The target is a metallo-beta-lactamase domain-containing protein from Dikarya: MASIAAKDNESPTQPQSKTHINTLTRRPLLIHLNADTTWLLSLPIPPSQPSIRLYNHILIDPWLRGGQSDVARFFSRQWHATPSACQSIDDIESIIQAIEAAAAEDPPGLVDGELLSTRQDSHALDKSMDSIDAVIVSHEFTDHMHKDTLMEIPPQVPIFASTKAADIIRSWKRFHTVLEIPRFEGDWRKSSVSPLPEWLGISRVAYAGADMLYYHSAVMIAFSSGGQEGEAVIYTPHGISPDDVTPVAEAKPKLRTLALLHGLQDIKLGAQLNMGAHNGLKVQRLLRAGHWIGTHDEVKNGGGIVSWFLNRKMISLQEAIERDKIEREADGRGSKGTKFVSLADLRSREVENGQLVILE

The starting design is an 80-residue minibinder: GIREFLRALEDYYRRADEDDPQDRFVLEFMAFVLLSAVRNDGDPDDDDEDEIEDLFARVSSSDDLFDVVAEVIDFVRRLV

Here is the predicted structure of the unmutated complex.
Amino acid sequence: MASIAAKDNESPTQPQSKTHINTLTRRPLLIHLNADTTWLLSLPIPPSQPSIRLYNHILIDPWLRGGQSDVARFFSRQWHATPSACQSIDDIESIIQAIEAAAAEDPPGLVDGELLSTRQDSHALDKSMDSIDAVIVSHEFTDHMHKDTLMEIPPQVPIFASTKAADIIRSWKRFHTVLEIPRFEGDWRKSSVSPLPEWLGISRVAYAGADMLYYHSAVMIAFSSGGQEGEAVIYTPHGISPDDVTPVAEAKPKLRTLALLHGLQDIKLGAQLNMGAHNGLKVQRLLRAGHWIGTHDEVKNGGGIVSWFLNRKMISLQEAIERDKIEREADGRGSKGTKFVSLADLRSREVENGQLVILE
Amino acid sequence: GIREFLRALEDYYRRADEDDPQDRFVLEFMAFVLLSAVRNDGDPDDDDEDEIEDLFARVSSSDDLFDVVAEVIDFVRRLV
């Protein structure tokens, strides 16, 4: 009896220690729901938490279909140039149900890089498994908070928004819980405020002083996966100054940046709006994210008076590397940090409209 | 142009509700665009550049946004 028990614990036919560590550890999932700002981030619920669901599902900057305008259509008007892979909140709820069903399989049925439509076809049987747990709105422009899209979301879903976005959303008088995203001050756990679970925090990384339109900040989604260090996803659709992310690099408890969502395109409207790939490279040097993923790079169909003054410049990652090399050589005396000599050094990933990626 | 932006801001300002957060955001955005256009295309003198900088800062602070937007409108009218 004792030798049989020892054999079972050591048997190669049942390698419990390998299977337990490798196959039972779930990693965050990220899905690009449109070609631009809208993402679904699915974070594994720690095994110590009682739950019938395996993930906490966070919807980021919802705009699925229809036109958006920030004043009136004569002034600023835009549409997606490519139809969003996900066309409605019902489609998102079906995706969530499919994720939960596939992850419950043994082994899990999730496939890195899988396109959205394949996931939607398979397993929509139990509606209790399809709930969006939270919505993040990073900015008050309507391509980050498209009203018609948000009105499809059940009113009980909590909304976490920047200050001005929160005020606008509250004025619609639809949602039961609209919270301002607190500023990150060094300890991500202080942003784990109800209704978030203690293992999950949402905070804003920003310059402390005035910023035109509050445009150049980041939302940090920080979480525990059972270790002593936290992990973070940094979402900055317009770019953030490298100096402003220093508090993340210096965080206590320590944070590992799992993913950086930072776009490649420079956009100006008189002043700098979207900071592109050159800025993203500087941020990546400080954060050293496991994955650098582009966001907010769709060149949309558009019109209105504002389009007369918009200037767009796509900067490839290779161009960003070359410009960084030139600038570091010119700056010589004070320039420290990681040299990026190849695309592999950047740890960049493309995530197309409808793709699912596993953030390992 | 600048005249078209000014007219659009004037029209919106007349009908905006001071207590509506959406109207407040729209006025802030339109004022930003108009000031940016004046700085880049309007050829301001040194005194005008100082006023543009002051107005940019005050639009961003938003405590008295409607008063600041009225000042932006009056300032740009004098330039065009």

The binder's second helix lies across a largely hydrophobic site formed by target Val71, Phe75, Phe141, Met212, Leu213 and Leu269, with Lys164 and Ile168 nearby. Its first helix reaches target Ile305, Trp308 and Phe309. All structures and binding changes here are computed, not measured at the bench.

The first candidate carries Q22F and F25K. Binder Gln22 rests on target Ile168, and binder Phe25 on target Glu140, Phe141 and Ile168. For this variant, predicted binding deteriorates, and the starting design remains the incumbent. No reliable pose emerges. Putting a charge where a ring met hydrophobic side chains may be costly, though the mutations are not separated.

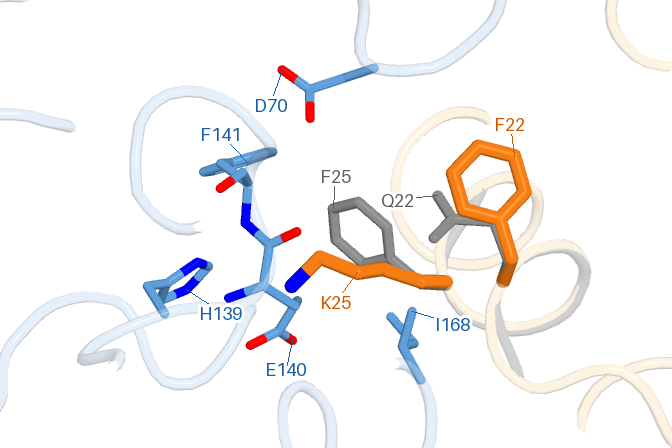
F25K and Q22F laid onto the earlier pose near target Glu140, Phe141 and Ile168, with old side chains gray, new ones orange and target residues blue. Dashes in these pictures mark polar contacts in a single prediction; a bond that most other predictions lack is treated as absent in the text.

Next come P21Y and M30F. Binder Pro21 meets target Asp167, Ile168 and Ser171, while binder Met30 meets target Val71 and Phe75. Engineered into the incumbent, the mutations are predicted to loosen binding. The binder's placement becomes uncertain, perhaps because one or both rings are too bulky.

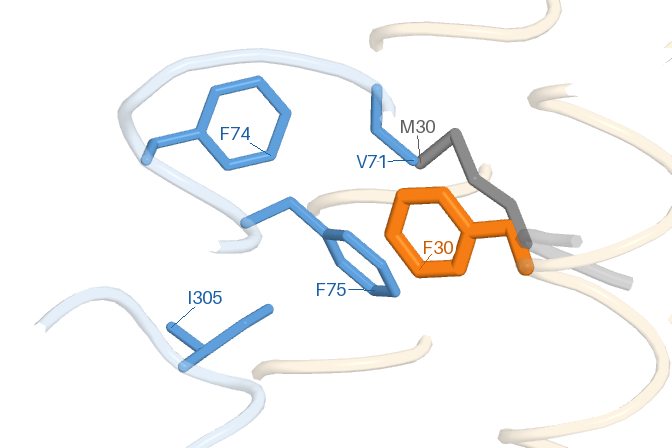
M30F beside target Val71, Phe74, Phe75 and Ile305.

V26H and S36N both alter the second helix. Binder Val26 lies against target Val71, and binder Ser36 only grazes target Leu269, Gly270 and Ala271. This variant is modelled as a far better binder and becomes the incumbent. His26 keeps the contact with target Val71 and adds a hydrogen bond to its backbone, while Asn36 bonds to the backbone of target Ala271. Loops often leave backbone groups free for polar partners, so either bond could help anchor the helix.

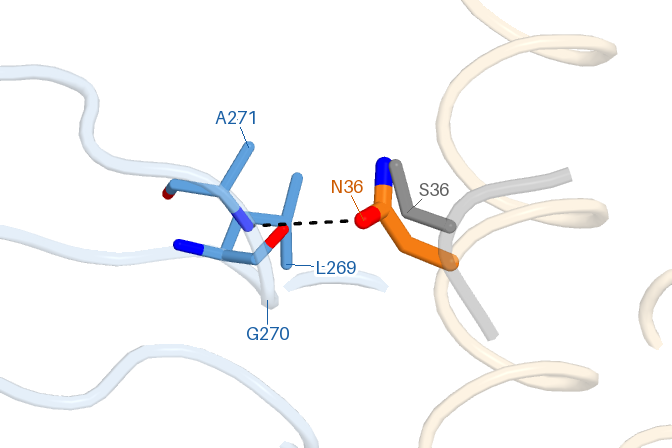
S36N beside target Leu269, Gly270 and Ala271.

F32W is paired with D41I. Binder Phe32 covers target Met212, Leu213, Leu269, Ala271 and Leu273, and binder Asp41 just brushes target Phe309. Under these mutations, the interface is expected to become neither stronger nor weaker, and neither is kept. Trp32 covers the same residues, and Ile41 settles against target Phe309. Extra hydrophobic bulk here seems to add little.

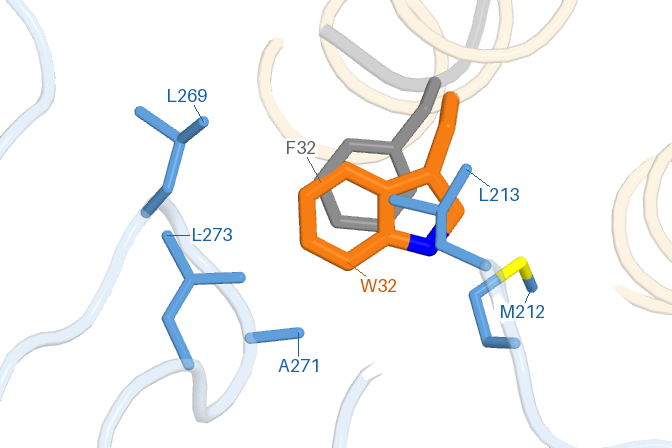
F32W among target Met212, Leu213, Leu269, Ala271 and Leu273.

The next candidate combines F25Y, E28Q and D45S. Binder Phe25 sits on target Glu140, Phe141 and Ile168, and binder Glu28 forms a salt bridge with target Lys164 and touches Leu213. Binder Asp45, in a loop, has no lasting contact. For this variant, computed binding deteriorates sharply, leaving no dependable pose. Losing the salt bridge and burying a hydroxyl are both plausible causes.

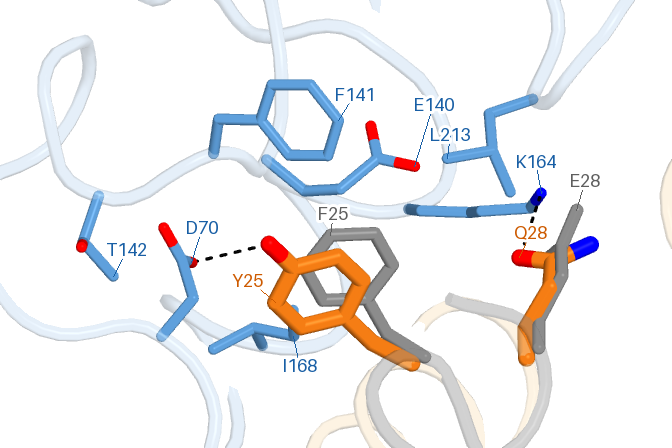
F25Y and E28Q near target Glu140, Phe141, Lys164 and Ile168.

F25W replaces the same ring over target Glu140, Phe141 and Ile168, while S60A changes a third-helix serine that skims target Met212. Engineered into the incumbent, the pair roughly preserves predicted binding and is not carried forward. Trp25 retains the old contacts and also reaches target His139 and Leu213. The position apparently has room for a larger aromatic, without a clear benefit.

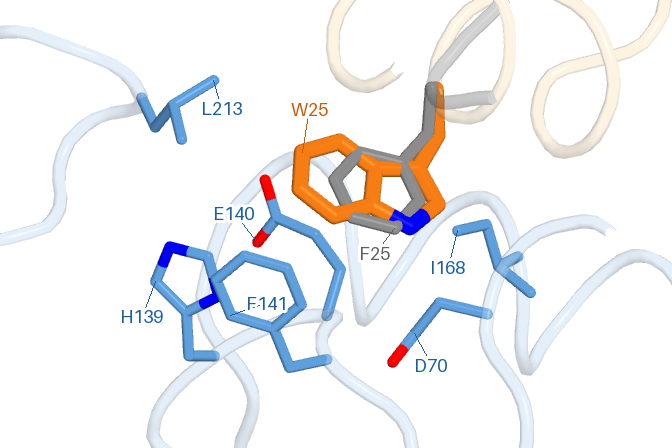
F25W beside target His139, Glu140, Phe141, Ile168 and Leu213.

D19N, F25Y and F29W come together. Binder Asp19 has no steady partner, binder Phe25 lies on target Glu140, Phe141 and Ile168, and binder Phe29 contacts target Asp70, Phe75 and Phe141. The variant is predicted to be a far worse binder than the incumbent and cannot be placed with confidence. Both candidates with Tyr25 fare badly, which casts suspicion on its hydroxyl without isolating it.

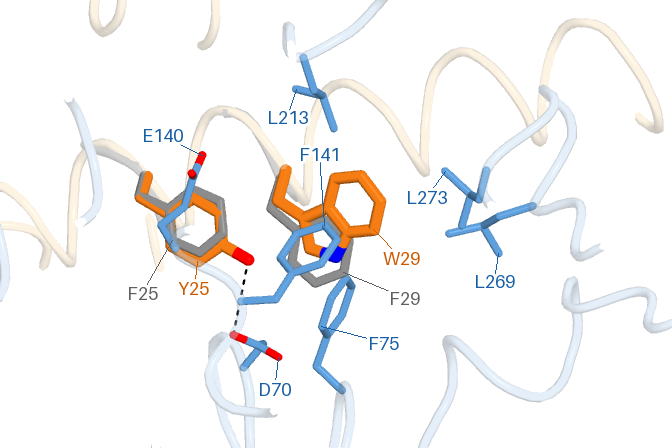
F29W and F25Y near target Asp70, Phe75, Glu140 and Phe141.

Another candidate joins P21L with H26F. Binder Pro21 touches target Asp167, Ile168 and Ser171, and binder His26 bonds to the backbone of target Val71. Under these mutations, the modelled interface becomes much weaker, with no settled pose. A phenylalanine side chain cannot supply that hydrogen bond, and leucine may fit poorly where compact proline sat.

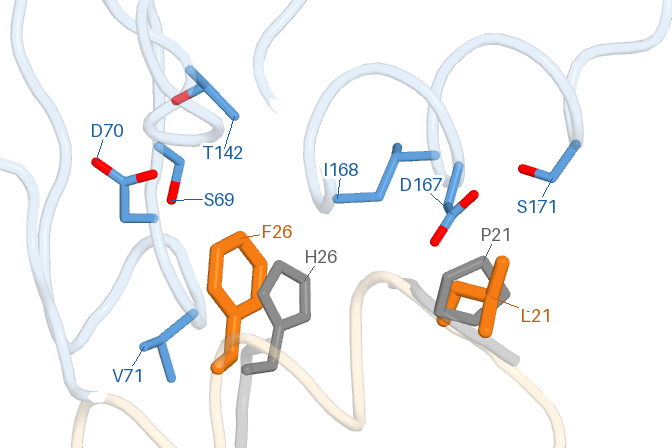
P21L and H26F near target Val71, Asp167, Ile168 and Ser171.

F5Y and Q22M involve separate helices. Binder Phe5 nestles among target Phe75, Ile305 and Phe309, and binder Gln22 leans on target Ile168. For this variant, binding is expected to deteriorate. Tyr5 keeps target Ile305 and Phe309 but loses Phe75, while Met22 still meets target Ile168. The lost aromatic contact suggests that a hydroxyl suits this hydrophobic cluster poorly, although Met22 may contribute.

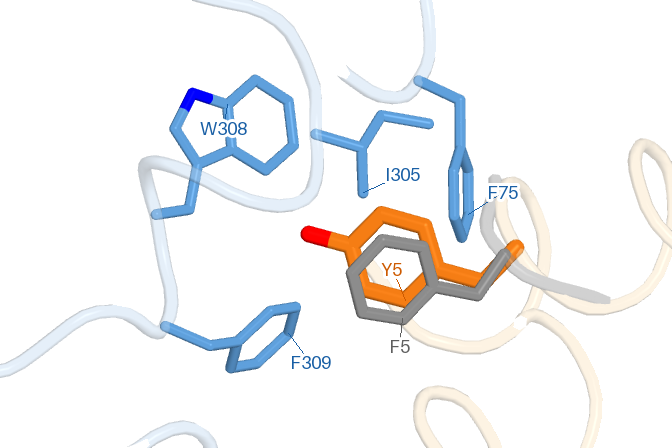
F5Y beside target Phe75, Ile305, Trp308 and Phe309.

Q22F returns, now with S60E. Binder Gln22 contacts target Ile168, and binder Ser60 lies at the fringe of target Met212. Engineered into the incumbent, the mutations greatly loosen predicted binding. There is no trustworthy pose to inspect. Phe22 may crowd its site, or Glu60 may be repelled by target Asp211.

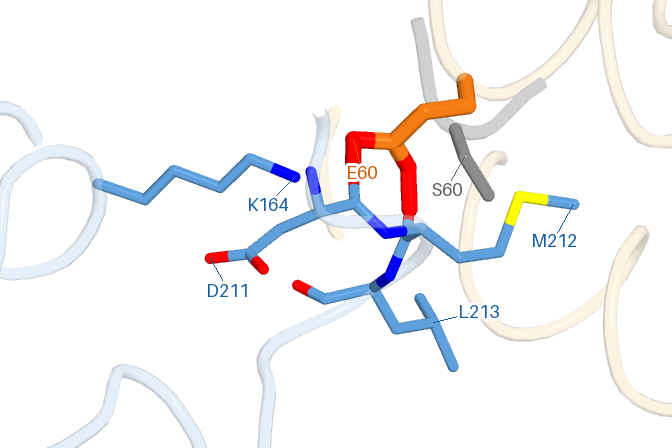
S60E near target Lys164, Asp211, Met212 and Leu213.

Q22N and S60D alter the same two binder residues, which face target Ile168 and Met212 respectively. The variant is computed to be a worse binder than the incumbent. Asn22 still touches target Ile168, and Asp60 makes glancing contact with target Ala210 through Leu213. An acid close to target Asp211 could explain both this result and the previous one, but binder Gln22 also changes in each.

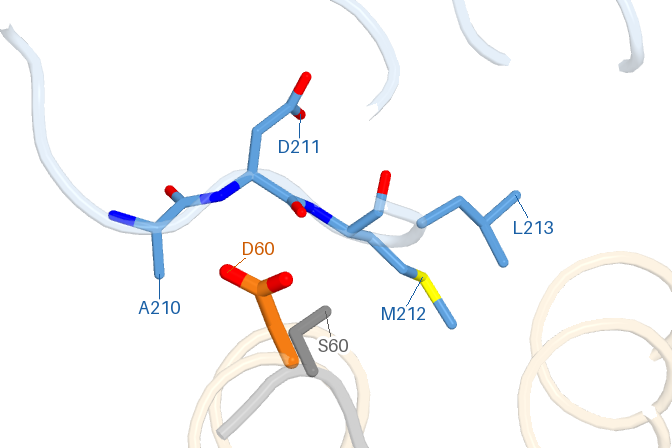
S60D beside target Ala210, Asp211, Met212 and Leu213.

G1F is combined with E28Y. Binder Gly1 scarcely reaches target Trp308, while binder Glu28 pairs with target Lys164 and touches Leu213. Under these mutations, the interface is predicted to weaken. Phe1 meets target Leu269, Gly270 and Phe309. Tyr28 lies against target Lys164, Met212 and Leu213 and bonds to the Met212 backbone. The binder shifts, gaining some contacts elsewhere, but its Phe5, Ala8 and Phe25 lose target Ile305, Phe74 and Ile168 respectively. The gains seem not to repay these losses and the missing salt bridge.

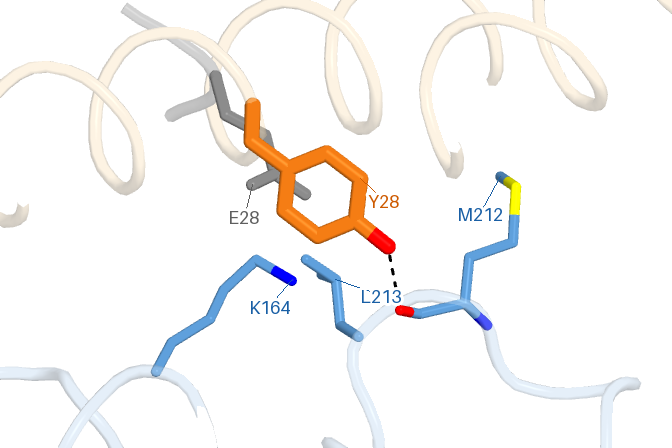
E28Y beside target Lys164, Met212 and Leu213.

E4K and E28D change two binder glutamates, the first resting on target Trp308 and the second engaging target Lys164 and Leu213. For this variant, modelled binding deteriorates. Lys4 finds no stable contact. Asp28 keeps the salt bridge but loses target Leu213, while binder Ser60 draws closer to target Met212. Glutamate's length may matter as well as its charge, though the loss at position 4 could equally be responsible.

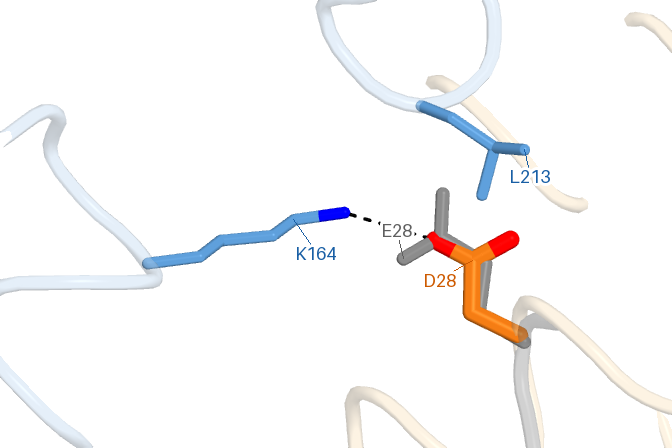
E28D beside target Lys164 and Leu213.

F29W appears again, this time with A37V. Binder Phe29 touches target Asp70, Phe75 and Phe141, and binder Ala37 touches target Phe309. Engineered into the incumbent, the mutations tighten predicted binding, and both are carried forward. Trp29 spans target Val71, Phe75, Phe141, Leu269 and Val306, while Val37 stays on target Phe309. Among other adjustments, binder His26 gains a hydrogen bond to target Asp70, and binder Val33 loses target Phe75. The indole plausibly fills the hydrophobic pocket better. Its earlier setback therefore more likely reflects its companions, particularly F25Y.

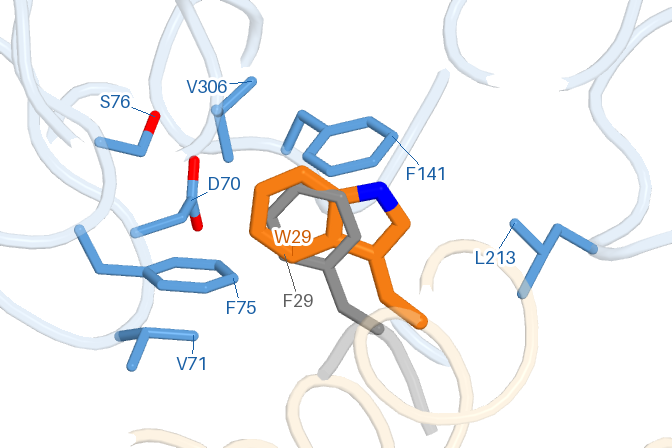
F29W among target Asp70, Val71, Phe75, Phe141 and Val306.

G1R, F32Y and V33T go into this new incumbent. Binder Gly1 brushes target Trp308 and Phe309, binder Phe32 now meets target Met212 and Ala271, and binder Val33 meets target Leu269. The variant is predicted to be a better binder and takes over as incumbent. Arg1 lies along target Trp308 and Phe309 and bonds to the Trp308 backbone. Tyr32 moves onto target Leu213, Thr33 keeps target Leu269, and binder Phe25 loses a recently gained contact with target His139. Arginine's reach and hydrogen bonding may secure the binder's N-terminus, but no mutation is isolated.

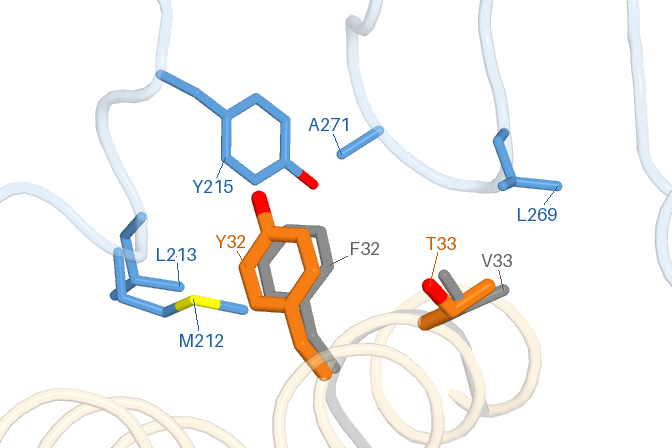
F32Y and V33T near target Met212, Leu213, Leu269 and Ala271.

The best design overall carries G1R, V26H, F29W, F32Y, V33T, S36N and A37V. Its interface is confidently modelled, and it is predicted to bind far better than the start.

Its sequence is: RIREFLRALEDYYRRADEDDPQDRFHLEWMAYTLLNVVRNDGDPDDDDEDEIEDLFARVSSSDDLFDVVAEVIDFVRRLV

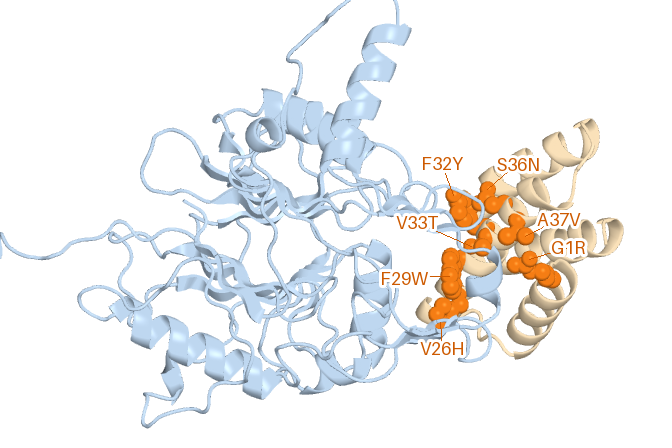
The final complex, with the target pale blue, the binder pale orange and side chains that differ from the start as orange spheres.

For this target, the predictions favor a hydrophobic core along the binder's second helix. Phe25 covers target Phe141, with tryptophan tolerated in its place. Trp29 occupies the pocket around target Phe75, Leu269 and Val306, with binder Met30 alongside. Binder Phe5 and Val37 supply nonpolar contact with target Phe309, and binder position 32 accepts several aromatics near target Leu213.

Around that core, they favor polar side chains that can reach the target's backbone: binder His26 at target Val71, binder Asn40 at target Gly270 and binder Arg1 at target Trp308. Binder Asn36 sits against target Gly270 and Ala271, although its earlier hydrogen bond is absent from the final model. Glutamate suits binder position 28, offering both a charge for target Lys164 and the length to touch the neighboring loop.

Because every candidate mixes mutations, the cautions are inferences. In the binder, the predictions favor keeping Glu4, Pro21 and Gln22, and avoiding lysine or tyrosine at 25, tyrosine at 5, phenylalanine at 26 or 30, and acids at 60.